Researcher: The target is indole-3-glycerol-phosphate synthase from Terriglobia: MAALVEVHDGEELARAVDSGAEILGVNNRDLHTFRVSLDTSLRLAEAIPAGALRVSESGIHSADDIRLLRGAGYQAFLVGEHLMLAPDPAAALRELRT

The starting antibody Fv, numbered sequentially along each chain, is: VH: DVQLQESGPSLVKPSQTLSLTCSVTGDSIRNNYWSWIRKFPGNRLEYMGYVLYDGSTRYNPSLKSRISITRDTSKNQYYLDLNSVTTEDTATYYCANGLTSYWGQGTLVTVSA VL: DIVLTQSPATLSVTPGNSVSLSCRASQSVFNFLHWYQQKSHESPRLLIKARNKLASGIPSRFSGSGSGTDFTLSINSVETEDFGMYFCQQRLNSISTFGGGTKLEIK

Computed backbone of the complex, before any changes:
Amino acid sequence: MAALVEVHDGEELARAVDSGAEILGVNNRDLHTFRVSLDTSLRLAEAIPAGALRVSESGIHSADDIRLLRGAGYQAFLVGEHLMLAPDPAAALRELRT
Amino acid sequence: DVQLQESGPSLVKPSQTLSLTCSVTGDSIRNNYWSWIRKFPGNRLEYMGYVLYDGSTRYNPSLKSRISITRDTSKNQYYLDLNSVTTEDTATYYCANGLTSYWGQGTLVTVSA
Amino acid sequence: DIVLTQSPATLSVTPGNSVSLSCRASQSVFNFLHWYQQKSHESPRLLIKARNKLASGIPSRFSGSGSGTDFTLSINSVETEDFGMYFCQQRLNSISTFGGGTKLEIK
């Protein structure tokens, strides 16, 4: 059972990769400013090894957000407390609107 | 598959605004982020800034009071405005996708009286 | 700002020989270092991403290595089409910076 390793920036990602992390959660909340942007997931995706499961966390509000993140190679999404997986995370997100 | 093409004037007078358009085909500018980069005489490259999927922007601090990057998603275009130019802004201007894996052809803009 | 220093500024090589180009960062950029080639009258072309990942369509004679502050682009058995400028770029920060370039020219 592989643990989810959460990262918030490039330094944390590099350390997680060096430690052999198999499941990487890129958290879109900046720990210092508390700003939330999918920019973090988009910029960090290029440094994630092909064999690691890519999870994006925080700031995911719409089907368009999920499509954007899937285009960057993210396979799973933490929305609130729910972990959402392909094939149709947009439908799952709509179900969570309540 | 993605193609980017710069367009705009090749000559701009000092103190005016340099305005360029990047036309994108093969991808939607609603995806990822989209950049402007310039190359000065003497081969120095400068990353100017980018516009994100949601229209928000990030700018090089050296340009932040002069630079504006905007987009029109209906035309699949994004734009560079650089205010108050001087001869030091003479450069070849490139648009590029966020990963800088696709670049436009580049357009030389000369700033001269 | 993270300053990238490329050396040498110019490298002369006979086709068939191998070369290494250096990029040094003023502070650690971990593995967020990319390499580009730019030939005369062309746009930059991405060669290596994230330190050592070969970009799509790039010949395997190109490789990248290093980490932290010291990075190397290696070209095994240089071909005549390889002559031109080579730039490194750090992408650790949202606003990236580029090195000053190395010109690879025929000896």

Modeller: All structures and binding outcomes here are computed from models of the complex, not measured.

Researcher: If we introduce heavy S56Y, should we expect better binding?

Modeller: Yes, improvement is expected, and this mutant becomes the baseline. The CDR-H2 serine has no steady contact, whereas tyrosine lies against target S37 and D39. Nearby, heavy Y53 leaves target L38 and L42 and hydrogen-bonds to D65, while heavy R30 gains a salt bridge to target D64. The benefit may owe something to this rearrangement.

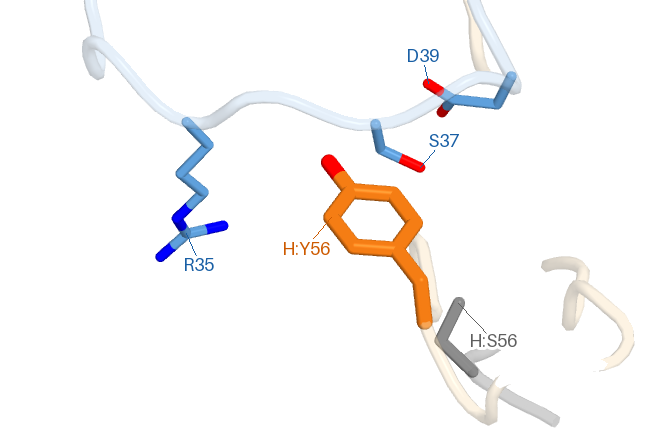
Heavy S56Y beside target R35, S37 and D39, with the old side chain gray, the new one orange and target residues blue. Throughout, dashed lines are the polar contacts of just the one model drawn; the discussion ignores those that don't recur across predictions.

Researcher: Would light F32L bind better or worse than the baseline?

Modeller: Far worse, by prediction, so phenylalanine stays. Its ring in CDR-L1 rests on target G10, L44 and A47. With leucine there is no reliable binding pose to inspect, but the loss suggests that a smaller greasy side chain cannot replace the broad ring.

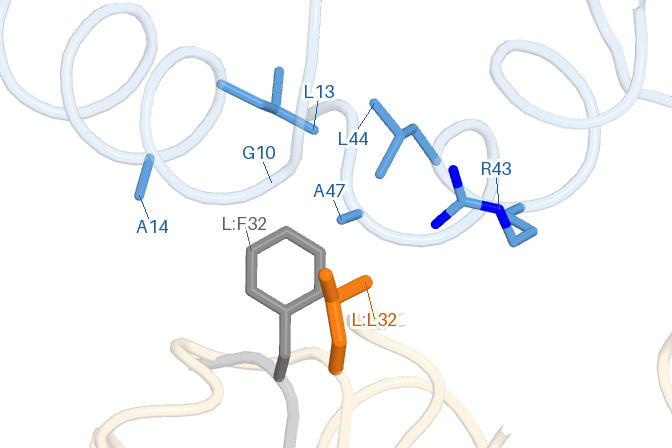
Light F32L with target G10, L13, A14, R43, L44 and A47.

Researcher: Is light N93K predicted to be an improvement?

Modeller: No, it is roughly equal and is not kept. Asparagine and lysine at this CDR-L3 position both only graze target R43, so the added charge probably matters little.

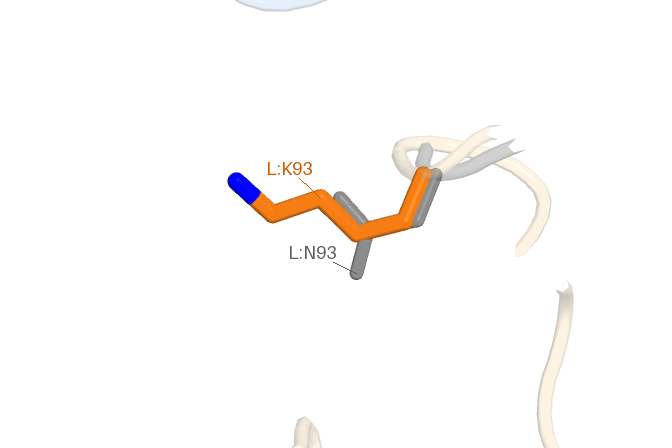
Light N93K, with no target residue close enough to be drawn.

Researcher: How should light N31Y rank against the baseline?

Modeller: Above it in predicted binding, so we carry it forward. The CDR-L1 asparagine makes no lasting contact. Tyrosine covers target A14 and A47 and hydrogen-bonds to the A47 backbone, while neighbouring light F32 trades target L44 for L13. These small helical alanines plausibly leave room for a ring to lie close.

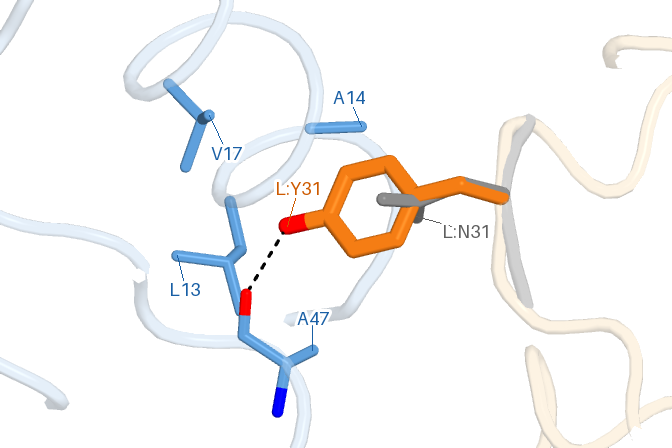
Light N31Y with target L13, A14, V17 and A47.

Researcher: Say we engineer in heavy R30T. Gain, loss or no real change?

Modeller: A large predicted loss, so arginine stays. It reaches from CDR-H1 to form a salt bridge with target D64, whereas the short, neutral threonine merely brushes L68. Heavy Y53 also gives up target D64 and D65 and returns to L38 and L42. I infer that arginine helps through both its charge and its support of that tyrosine's position.

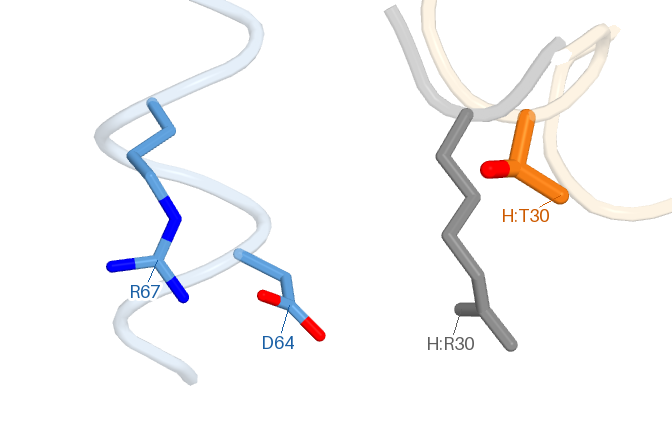
Heavy R30T with target D64 and R67.

Researcher: Is binding diminished by heavy Y56V?

Modeller: No, it is predicted to be about the same, and the baseline keeps tyrosine. The ring now leans on target R35, S37 and D39, which valine hardly reaches, though heavy Y50 picks up target R43. Since valine does as well, the ring's own contacts do not fully explain the earlier gain over serine.

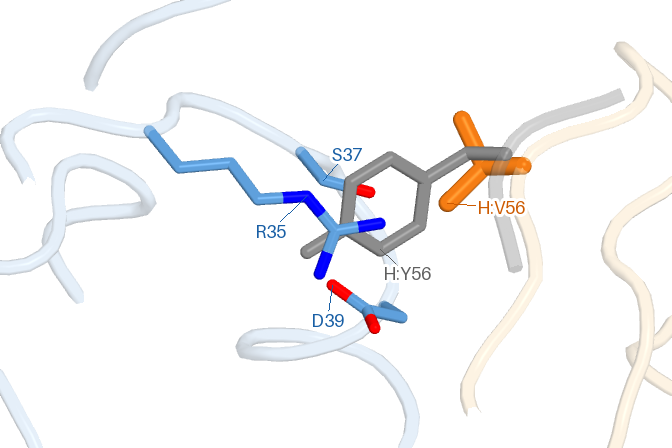
Heavy Y56V with target R35, S37 and D39.

Researcher: Should we expect heavy Y53V to improve the binder?

Modeller: No, expect a decline, so it is dropped. This CDR-H2 tyrosine sits against target D64 and L68 and hydrogen-bonds to D65. Valine has neither the reach nor the hydroxyl, and only skims the two aspartates. Heavy L52 also loses target L38 and D39, and new contacts from heavy Y33 to D39 apparently do not compensate.

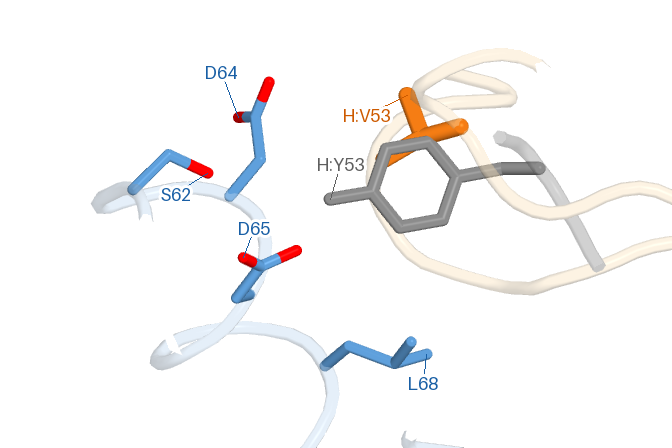
Heavy Y53V with target S62, D64, D65 and L68.

Researcher: Would the light F32E mutant bind better or worse?

Modeller: The prediction is far worse, again without a dependable pose. Phenylalanine, which stays, covers target G10, L13 and A47. Burying a carboxylate on that nonpolar patch would be costly, but uncharged leucine also fares badly, so losing the ring is the likelier shared cause.

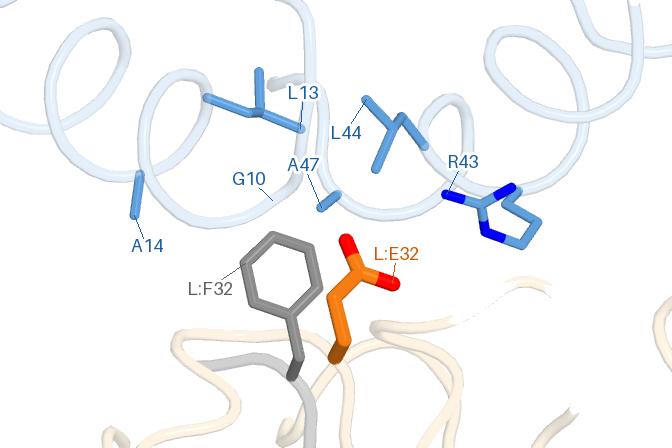
Light F32E with target G10, L13, A14, R43, L44 and A47.

Researcher: Does light F30M improve on the baseline?

Modeller: No, it is a predicted step backward and is set aside. Both side chains reach from CDR-L1 to target E11 and A14, so the contacts alone do not explain it. A rigid ring may fit that helix face better than flexible methionine.

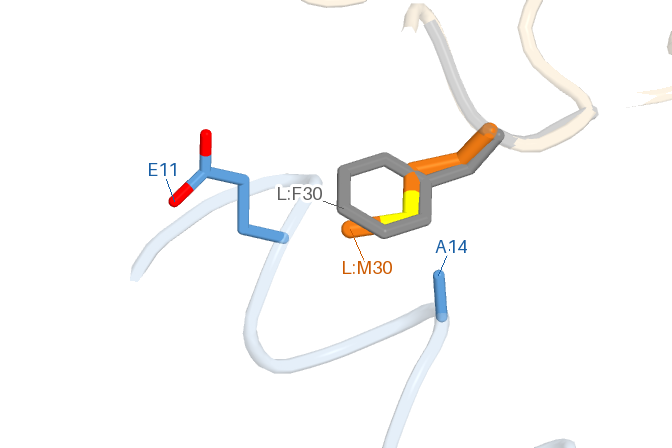
Light F30M with target E11 and A14.

Researcher: Where should light H34F rank?

Modeller: Level with the baseline in predicted binding, and it is not adopted. The CDR-L1 histidine hydrogen-bonds to target E46, which phenylalanine scarcely contacts. Light K53 loses its bond to the E46 backbone too, but light K49 gains a salt bridge to that glutamate, perhaps offsetting both losses.

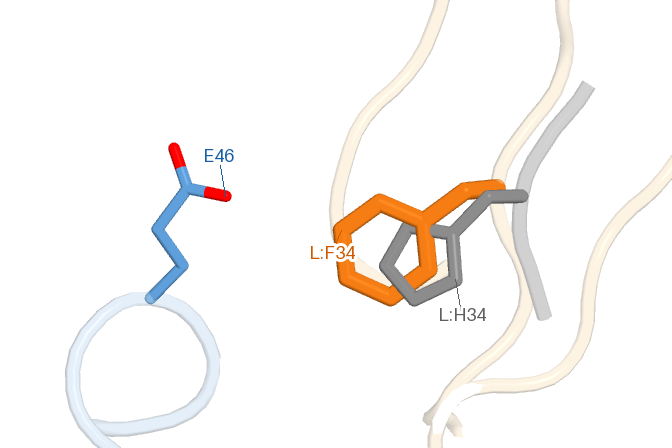
Light H34F with target E46.

Researcher: Say we put in heavy R58M. Gain, loss or no real change?

Modeller: No real change is predicted, so arginine remains. From CDR-H2 it forms salt bridges with target D30 and D39, while methionine makes only glancing contact with R35 and D39. The contacts do not explain the tie, although charge pairs can gain little over what water already offers them.

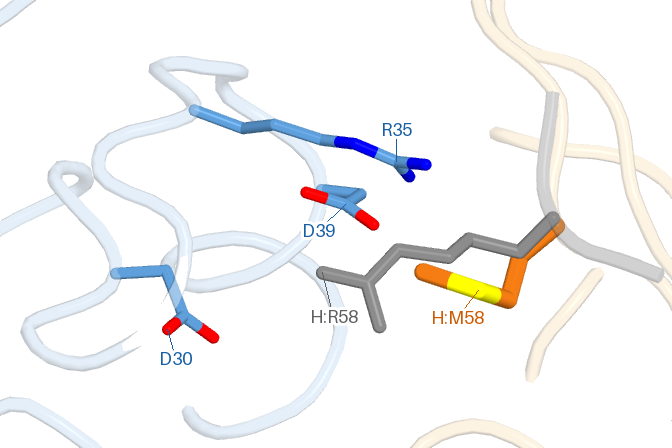
Heavy R58M with target D30, R35 and D39.

Researcher: Does light H34K diminish binding?

Modeller: No, predicted binding is enhanced, and this becomes the baseline. Lysine turns histidine's hydrogen bond with target E46 into a salt bridge, although light R91 loses its own bridge to E46 and light K53 its backbone bond. With histidine and phenylalanine level, a well-placed positive charge seems to be what makes the difference.

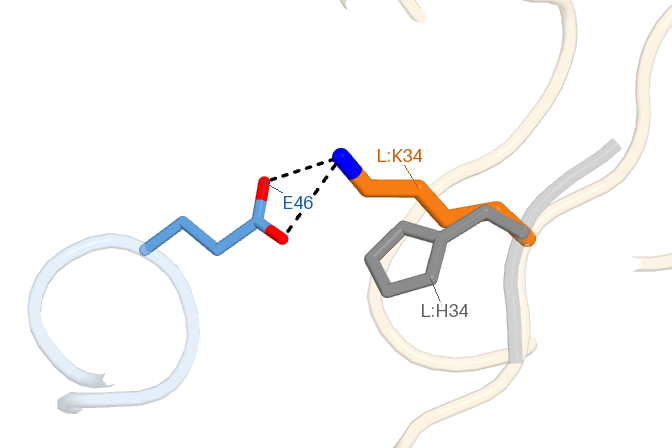
Light H34K with target E46.

Researcher: If we introduce heavy N31R, should the binder improve?

Modeller: No, a decline is expected, so asparagine stays. It sits in CDR-H1, just within reach of target R67 and L68. Arginine does settle on L68, but heavy L52 loses target L38 and L42, and heavy Y53 slips from D64 toward L38. That disturbance, and possibly repulsion from target R67, may outweigh the new contact.

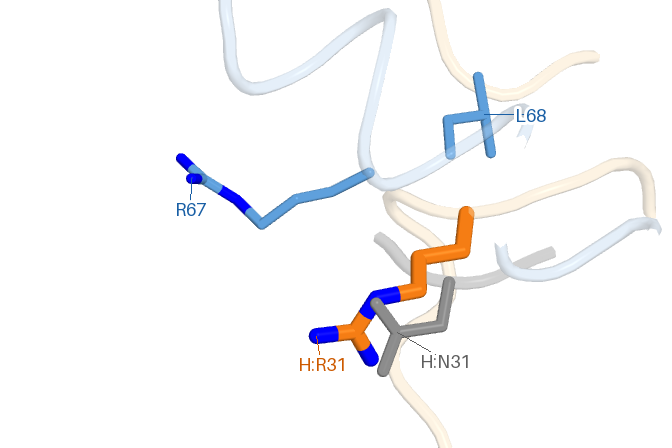
Heavy N31R with target R67 and L68.

Researcher: Would light Y31F bind better or worse?

Modeller: Neither; it is modelled as about the same, and tyrosine is retained. Both rings cover target A14, V17 and A47. Phenylalanine lacks the hydrogen bond to the A47 backbone, while light F32 regains target L44. This suggests that the gain over asparagine comes mainly from the ring.

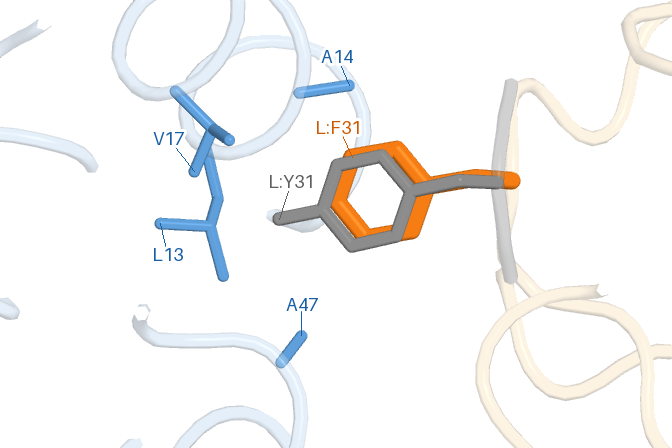
Light Y31F with target L13, A14, V17 and A47.

Researcher: Is heavy Y33H predicted to be an improvement?

Modeller: No, it is a step backward and is not kept. The CDR-H1 tyrosine spans target L42 and R43, but the smaller, more polar histidine holds only L42. Heavy L52 again loses target L38 and L42, and heavy Y53 shifts from D64 toward L38, so the cost probably extends beyond one contact.

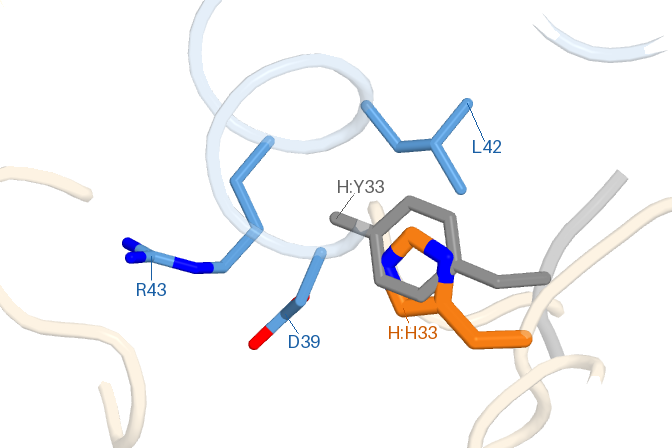
Heavy Y33H with target D39, L42 and R43.

Researcher: Which design is best overall?

Modeller: The one carrying heavy S56Y and light N31Y/H34K. It has a confidently modelled interface and is predicted to bind far better than the start: VH: DVQLQESGPSLVKPSQTLSLTCSVTGDSIRNNYWSWIRKFPGNRLEYMGYVLYDGYTRYNPSLKSRISITRDTSKNQYYLDLNSVTTEDTATYYCANGLTSYWGQGTLVTVSA VL: DIVLTQSPATLSVTPGNSVSLSCRASQSVFYFLKWYQQKSHESPRLLIKARNKLASGIPSRFSGSGSGTDFTLSINSVETEDFGMYFCQQRLNSISTFGGGTKLEIK

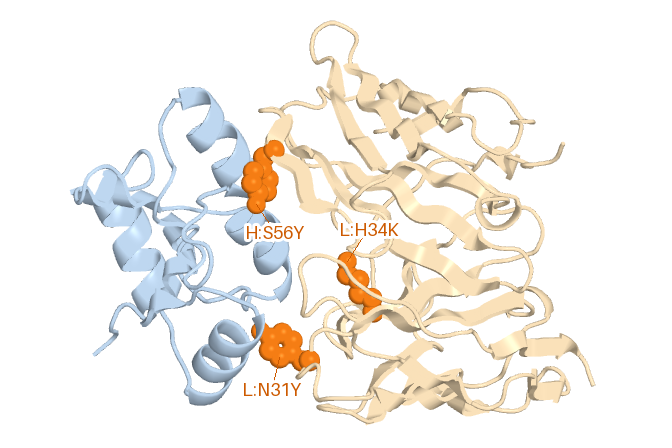
The final complex, with the target pale blue, the binder pale orange and side chains that differ from the start as orange spheres.

Researcher: What does this target want from a binder?

Modeller: The predictions favor aromatic rings at light 30, 31 and 32, over the largely nonpolar surface around target G10, L13, A14, V17 and A47. Light 31 takes tyrosine or phenylalanine, and light 34 does best with lysine facing target E46.

On the heavy chain, they favor Y33 across target L42 and R43, and Y53 against D64, D65 and L68. Arginine at heavy 30 is strongly preferred to threonine, although its bridge to target D64 is not among the final model's contacts. Heavy 56 accepts tyrosine or valine in place of serine, while heavy 58 and light 93 tolerate the replacements tried.

They argue against giving up the rings at light 30, heavy 53 and especially light 32, and against histidine at heavy 33 or arginine at heavy 31. A shift of heavy Y53 back toward target L38 is a warning sign, since it accompanies three of the predicted declines.